The target was the B5 domain of the phenylalanine--tRNA ligase beta subunit from Mesoplasma florum.

Target sequence: NYDNVYSITLEKVQDILGIEITVEEIISLFRTLDIEISVKKSELTFTVDKNRTDLYGKNDLCEEIARLYGYDNIIE

Starting nanobody, numbered sequentially along the chain: QVQLVESGGGLVQAGGSLRLSCAASGSTISTYNIGWYRQAPGKQRDFLAVILDNGKTVYADSVKGRFTISRDNAKNTAYLQMNSLKVEDTAVYYCAAWPGGIRSPRYWGQGTQVTVSS

Structure prediction before any mutation:
């Protein structure tokens, strides 16, 4: 029962997605998901149950962040 | 408008424990995210921990397993329990609060000094 672990820097997220987002905003986007997050300065590490097939790499994390960010803006 | 006041800092031996408090006034913080940060001289302010309005917690890698964030909504106060302290934990510690949702910290305390001696 080995979990998948992914890391990405805040700068990389901002560069890939073309948005200004903070570590706190990213943490908040994952508030309802059963995903463990840990932070080292500006690098976020996500620990994801290996049964979660929609998060396989850095690009998948950026896509998930972008999707959740769009939902929060719409709901707001 | 929320006012935050940290307390509980001081001098402690390495390996020791300390509990910081962040007392809030001006508004009920039960619907806010509460974060703890620290800043050593000459360094940038570091994220340590957050407790979201729904109770989810996130920790910085450097403190995970040693520090515990919690809150007591009846007392309008958040806490940071710090165990197994190291000299490297020496810093001014700040609490911050912001409304739930996608937002940055909005309100900050003035900080409390923690000094860990070897």
């Amino acid at each position: 029962n080995y979990d998948n672990v992914y890391s990405i820097t805040l700068e990389k997220v901002q560069d890939i997605l073309g948005i200004e987002i903070t570590v706190e905003e990213i943490i908040s986007l994952f508030r309802t998901l059963d995903i463990e997050i840990s932070v080292k300065k500006s690098e976020l590490t996500f620990t994801v149950d290996k049964n979660r097939t929609d998060l396989y790499g850095k690009n998948d994390l950026c896509e998930e962040i972008a999707r959740l960010y769009g939902y929060d803006n719409i709901i707001e | 408008q929320v006012q935050l006041v940290e307390s509980g800092g001081g001098l402690v031996q390495a390996g020791g424990s300390l509990r910081l408090s962040c007392a809030a006034s001006g508004s009920t913080i039960s619907t806010y995210n509460i974060g703890w940060y620290r800043q050593a001289p000459g360094k940038q302010r570091d994220f340590l921990a957050v407790i979201l309005d729904n109770g989810k917690t996130v920790y910085a890698d450097s403190v995970k397993g040693r520090f515990t964030i919690s809150r007591d909504n009846a007392k309008n106060t958040a806490y940071l329990q710090m165990n197994s302290l190291k000299v490297e934990d020496t810093a001014v510690y700040y609490c911050a609060a912001w409304p739930g949702g996608i937002r940055s910290p909005r309100y900050w305390g003035q900080g409390t000094q923690v000094t860990v001696s070897s």

All structures and effects on binding described here were computed, and none has been checked by experiment.

The first design changed the nanobody's Lys56 to Val in CDR2 and Gly101 to Thr in CDR3. By the model, it was less likely to bind than the starting template, and both mutations were dropped. Lys56 had lain against the target's Arg31 and hydrogen-bonded to the backbone of Leu33 and Ile35, while the Gly101 backbone had bonded to Ser28. Valine has neither lysine's reach nor its amino group, a plausible cost, although the variant had no reliable pose in which to check this.

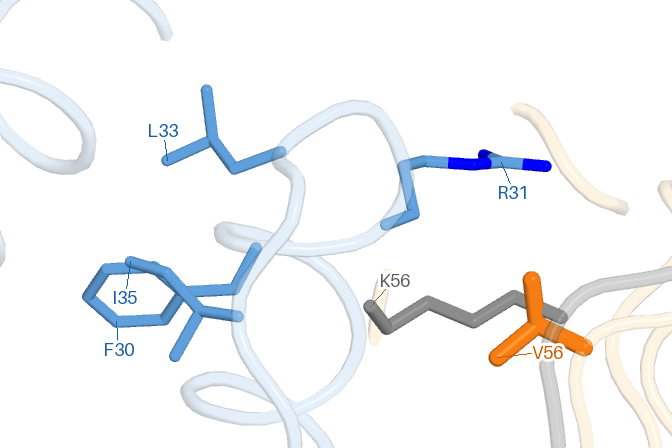
Lys56 to Val beside target Phe30, Arg31, Leu33 and Ile35, with the old side chain gray, the new one orange and the target blue. Throughout, dashed lines are the polar contacts of just the one model drawn; the description keeps to bonds found in a majority of the models.

Ile102 to Lys and Pro105 to Arg, both in CDR3, made predicted binding far less likely. In the template, Ile102 rested on the target's Glu25, Leu29 and Asp72, and Pro105 on Glu24. Positive charges might seem suited to such acidic neighbors, but no convincing complex formed. Lysine may have been a poor replacement for a hydrocarbon next to Leu29.

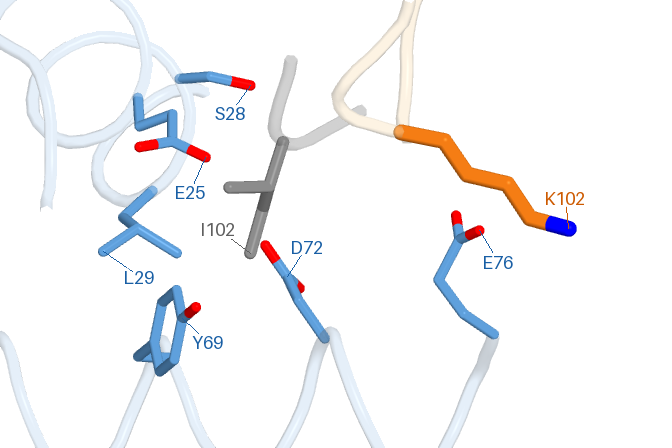
Ile102 to Lys, overlaid on the template's pose, near target Glu25, Leu29, Tyr69 and Asp72.

Val58 to Ile in CDR2 was paired with Ile102 to His, and the model judged the result much less likely to bind. Val58 had sat against the target's Ile27 and Ile37. An extra carbon could have crowded that contact, or the polar histidine ring could have fitted badly near Leu29. With the pose uncertain, the two explanations could not be separated.

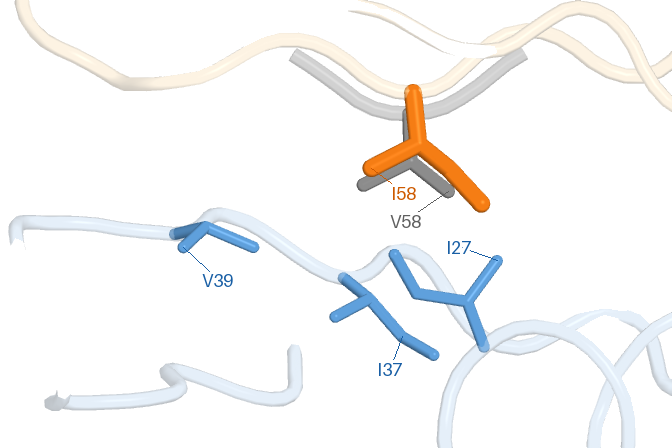
Val58 to Ile with target Ile27, Ile37 and Val39.

The next design changed Asn54 to Tyr, Lys56 to Tyr and Pro105 to Tyr. Its modeled chance of binding fell sharply, and it found no dependable placement. The nanobody's Asn54 and Lys56 had together hydrogen-bonded to the target backbone at Arg31, Leu33 and Ile35. Bulky rings probably could not reproduce that geometry, though the tyrosine replacing the proline beside Glu24 may also have contributed.

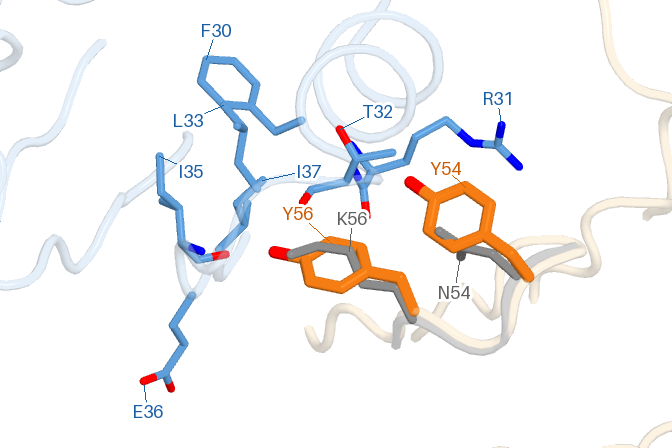
Asn54 to Tyr and Lys56 to Tyr, overlaid on the template's pose, along target Phe30 through Ile37.

Tyr59 to Gly in CDR2 came with Pro105 to Ser and Arg106 to Tyr in CDR3. This design was more likely to bind, by the model, and became the template. Arg106 had made no lasting contact, whereas Tyr106 hydrogen-bonded to the target's Thr22, Glu24 and Glu25 and lay against Glu25. A ring with a hydroxyl could plausibly cover the glutamate's carbon chain while satisfying nearby polar groups. The framework also gained packing, through Tyr37 on the target's Glu24 and Phe47 on Val23 and Glu24.

There were losses too. Gly59 gave up a backbone hydrogen bond to the target's Val39, Ser105 no longer held Glu24, Lys56 left Arg31, and Lys64 lost its salt bridge to Glu36. Tyr106 looked the likeliest source of the gain, but it was not tested alone.

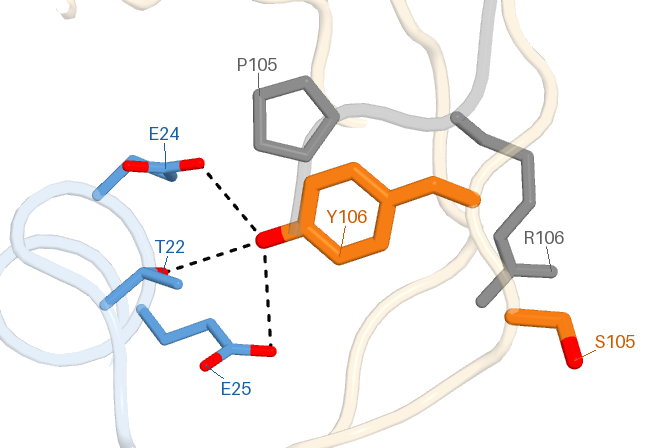
Arg106 to Tyr and Pro105 to Ser beside target Thr22, Glu24 and Glu25.

With Val50 to Lys, Gly101 to Ala and Arg103 to Phe, the nanobody became far less likely to bind in the model, which could not place it with confidence. In the new template, Val50 of CDR2 contacted the target's Glu24 and Ile27, and Gly101 only grazed Glu25. Arg103 lay on Ile19 and bonded to Glu25 through its own backbone. Putting a charge against Ile27 may have been costly, as may removing one from an acidic neighborhood.

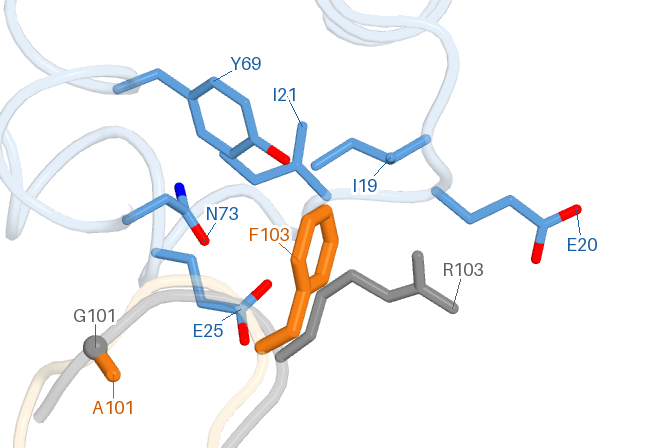
Arg103 to Phe and Gly101 to Ala, overlaid on the template's pose, near target Ile19, Ile21, Glu25 and Tyr69.

Asn54 to Trp and Trp98 to Lys left the design much less likely to bind, by prediction. Tryptophan at 54 replaced the small amide that bonded to the target's Arg31 backbone, and lysine at 98 removed a CDR3 ring resting on Glu24. No trustworthy pose showed a compensating salt bridge, so that glutamate may have been better served by a flat packing surface.

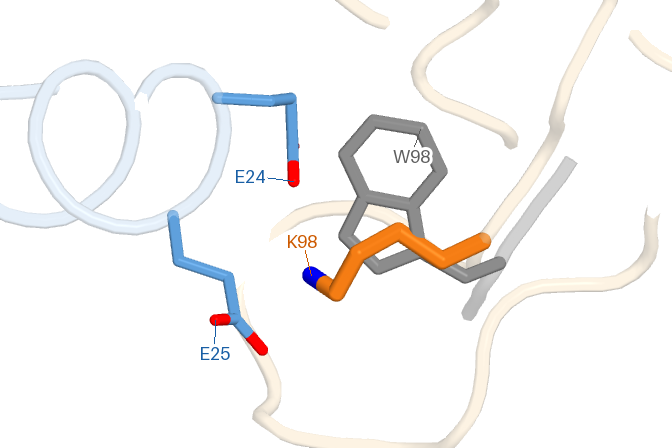
Trp98 to Lys beside target Glu24 and Glu25.

After Leu52 to Gln in CDR2 and Ser104 to Val in CDR3, the computed likelihood of binding dropped steeply. Leu52 had covered the target's Ser28 and Arg31, while Ser104 only brushed Glu25. Losing leucine's nonpolar surface was the more obvious suspect, but the variant's pose was too uncertain to confirm it.

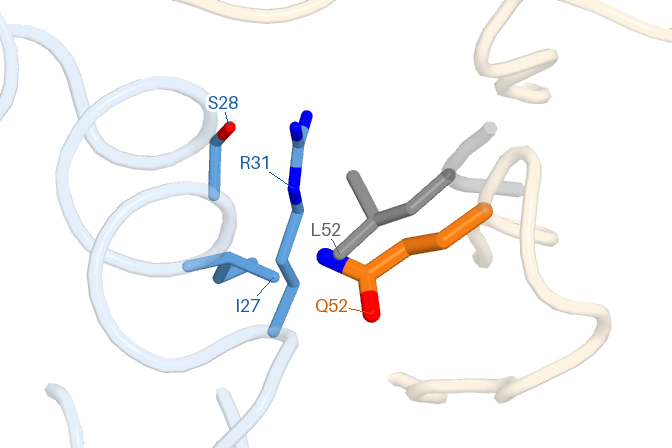
Leu52 to Gln with target Ile27, Ser28 and Arg31.

Another design combined Leu52 to Ala, Lys56 to Thr and Ile102 to Trp. It was far less likely to bind, according to the model, and had no settled pose. The shortened CDR2 side chains presumably fell short of the target's Ser28 and Arg31 and of the backbone at Phe30 and Ile35. Tryptophan may also have overfilled the site among Ile21, Glu25, Leu29 and Tyr69 that the nanobody's Ile102 occupied.

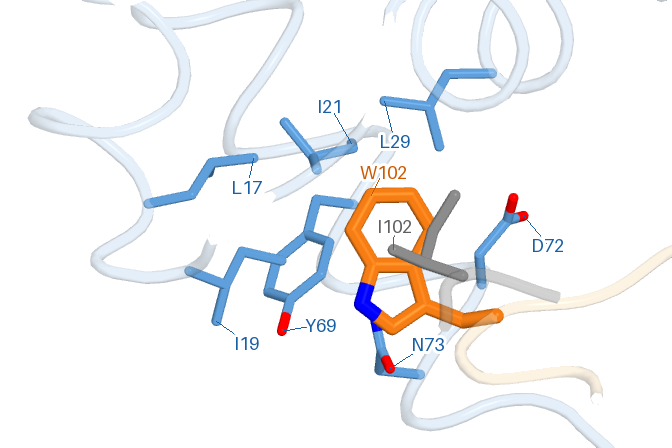
Ile102 to Trp, overlaid on the template's pose, among target Ile19, Ile21, Leu29 and Tyr69.

Val50 to Thr, Asp53 to Gly and Ile102 to Leu made binding much less likely in the model. Threonine brought a hydroxyl to a position facing the target's Ile27, glycine removed a CDR2 acid lightly touching Arg31, and leucine moved the branch point of the side chain that met Leu29. Each change looked modest, and without a credible complex the old contacts did not identify the cause.

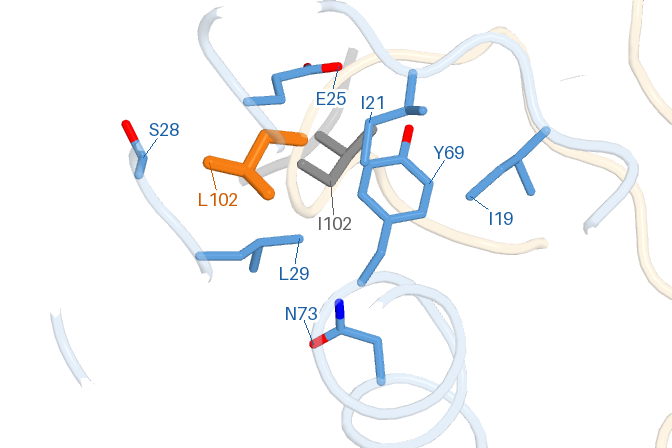
Ile102 to Leu near target Ile21, Glu25, Leu29 and Tyr69.

Gly59 to Tyr, a reversion, was tried with Ile102 to Val. The design was about as likely to bind as the template, by the model, and was not kept. Tyr59 only skimmed the target's Val39, as glycine had, although the nanobody's Lys64 regained its salt bridge to Glu36. Val102 lost Leu29 but retained Ile21, Glu25 and Tyr69, suggesting that a smaller beta-branched side chain could serve there.

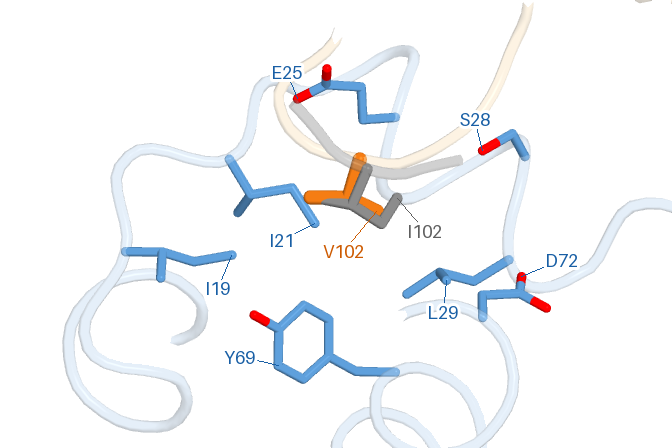
Ile102 to Val near target Ile21, Glu25, Leu29 and Tyr69.

Val58 to Phe and Gly59 to Ser produced a design the model found less likely to bind. Phe58 kept the target's Ile27 and Ile37 and reached Ser38 and Val39, and the nanobody's Asp61 gained a hydrogen bond to Ser38. However, Ser59 made no stable contact, Phe47 lost the target's Val39, Val50 lost Ile27, and Lys56 lost its bond to the Phe30 backbone. The larger ring seemed to gain its contacts at its neighbors' expense.

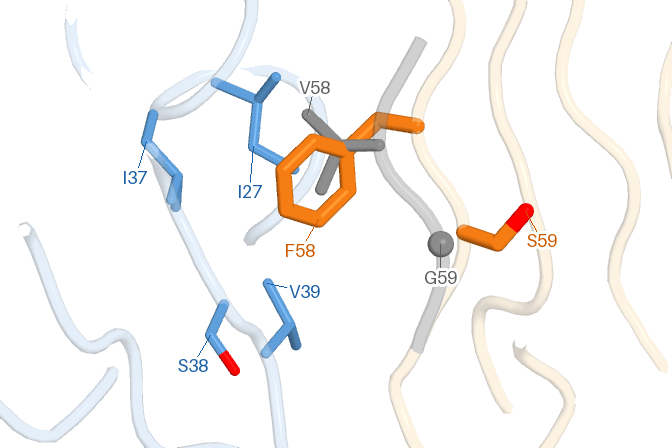
Val58 to Phe and Gly59 to Ser beside target Ile27, Ile37, Ser38 and Val39.

Trp98 to Phe together with Ile102 to Val was predicted to make binding more likely, and both passed into the template. Phe98 lay on the target's Glu24 and Glu25, where tryptophan had covered only Glu24. Val102 held Ile21 and Tyr69 but not Glu25 or Leu29. The nanobody's Asn54 gained packing on Arg31, while Arg103 lost its contacts with Ile19 and Glu25. Since Val102 had appeared in a neutral design, the smaller ring at 98 may have supplied the benefit, though neither mutation was isolated.

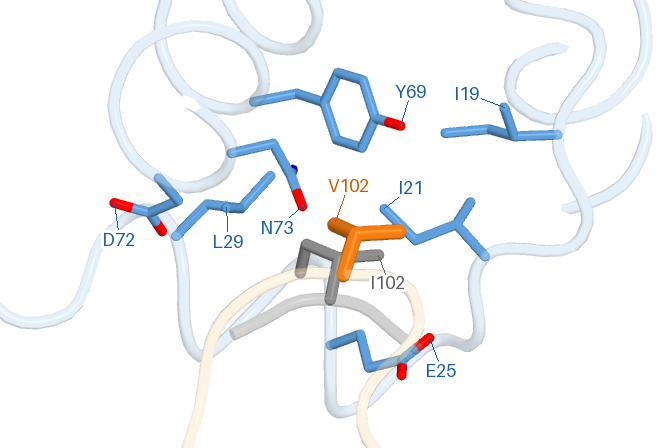
Ile102 to Val among target Ile19, Ile21, Leu29 and Tyr69.

Asn33 to Arg in CDR1, Asp53 to Thr and Gly101 to Asp gave a design far less likely to bind, as modeled, with no clear pose. Asp53 formed a salt bridge with the target's Arg31 in this template, which threonine could not replace. Asn33 and Gly101 had only glancing contacts, but arginine added bulk near the target's Ser28 and aspartate placed a negative charge near Glu25. Any of these could have hurt.

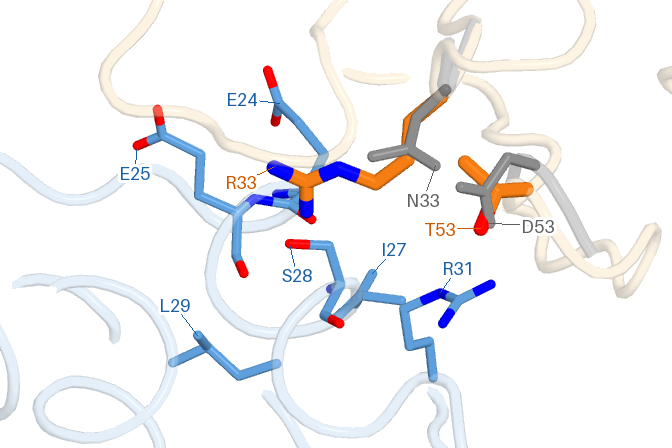
Asn33 to Arg and Asp53 to Thr, overlaid on the template's pose, near target Glu24, Ser28 and Arg31.

Val102 to Phe and Tyr106 to Ser greatly lowered the predicted chance of binding, and the pose became unreliable. Phenylalanine may have been too large for the spot against the target's Ile21 and Tyr69. Serine kept a hydroxyl but probably lacked the reach to bond to Thr22 and Glu24, and it had no ring to lay over Glu24 and Glu25.

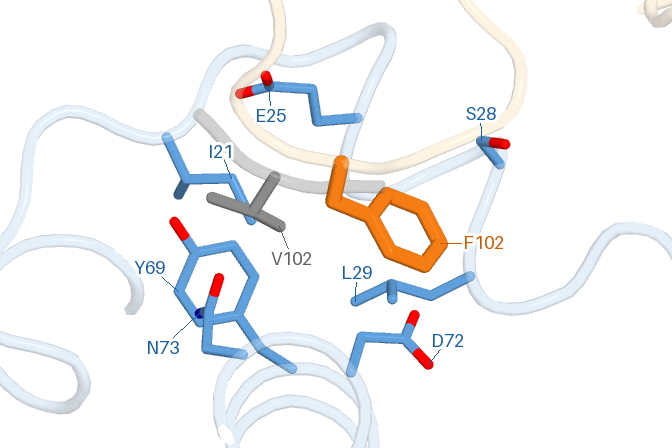
Val102 to Phe near target Ile21, Glu25, Leu29 and Tyr69.

Gly100 to Asn and Gly101 to Lys, adjacent in CDR3, made the nanobody more likely to bind by the model, and both were kept. Gly100 had no persistent partner, whereas Asn100 packed against the target's Arg31, which Asn54 stopped packing on. Lys101 only lightly touched Asp72 and Asn73, though its charge may have suited the acidic surroundings. The nanobody's Val102 regained Glu25, and Arg103 recovered Ile19 and its backbone bond to Glu25. Replacing two glycines may have steadied the loop, but their separate effects were unknown.

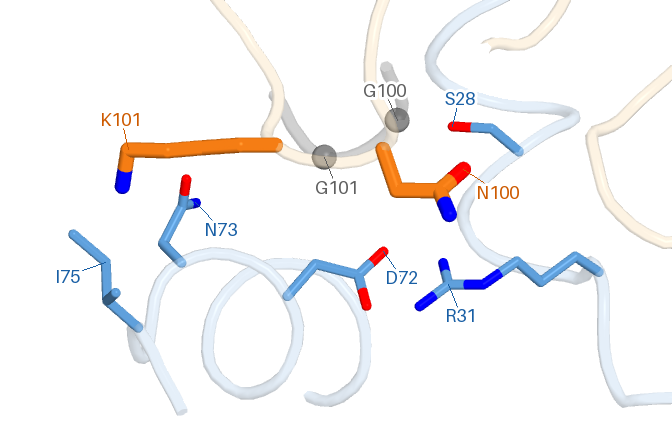
Gly100 to Asn and Gly101 to Lys near target Ser28, Arg31, Asp72 and Asn73.

That design was the best overall, with a confidently modeled interface and a far higher predicted likelihood of binding than the start. It carried Tyr59 to Gly, Trp98 to Phe, Gly100 to Asn, Gly101 to Lys, Ile102 to Val, Pro105 to Ser and Arg106 to Tyr.

Final sequence: QVQLVESGGGLVQAGGSLRLSCAASGSTISTYNIGWYRQAPGKQRDFLAVILDNGKTVGADSVKGRFTISRDNAKNTAYLQMNSLKVEDTAVYYCAAFPNKVRSSYYWGQGTQVTVSS

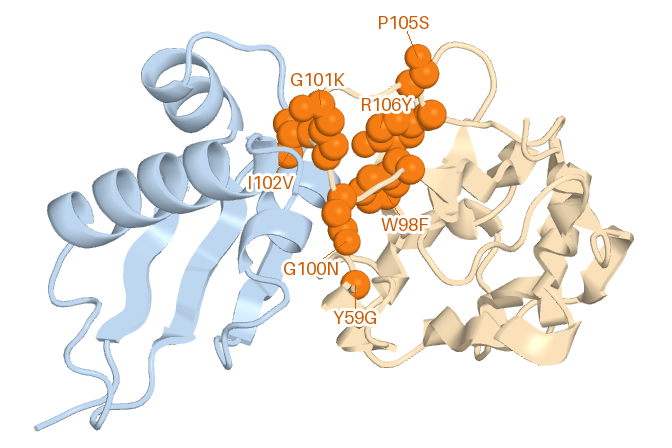
The final complex, with the target pale blue, the nanobody pale orange and the side chains that differ from the start as orange spheres.

The predictions favored covering the target's helical Glu24 and Glu25 with aromatic side chains: the nanobody's Tyr37, Phe98 and Tyr106, with the tyrosines also supplying hydrogen bonds. The target's Ile27, Ile37 and Val39 suited the nonpolar group of Phe47, Val50 and Val58, with the Asp61 backbone bonding to Val39. Around the target's Arg31, the model favored Leu52 and Asn100 for packing, and Asn54 and Lys56 for bonds to the target backbone. The site formed by the target's Ile21, Leu29 and Tyr69 accepted valine or isoleucine at 102, with Arg103 alongside on Ile19.

The predictions argued against bulky or polar residues at 102, enlarging Val58, replacing Leu52, Asn54 or Lys56, and trading packing side chains for positive charges merely because acids lay nearby. Every design changed several residues at once, so these preferences were firmer for the combinations than for any single position.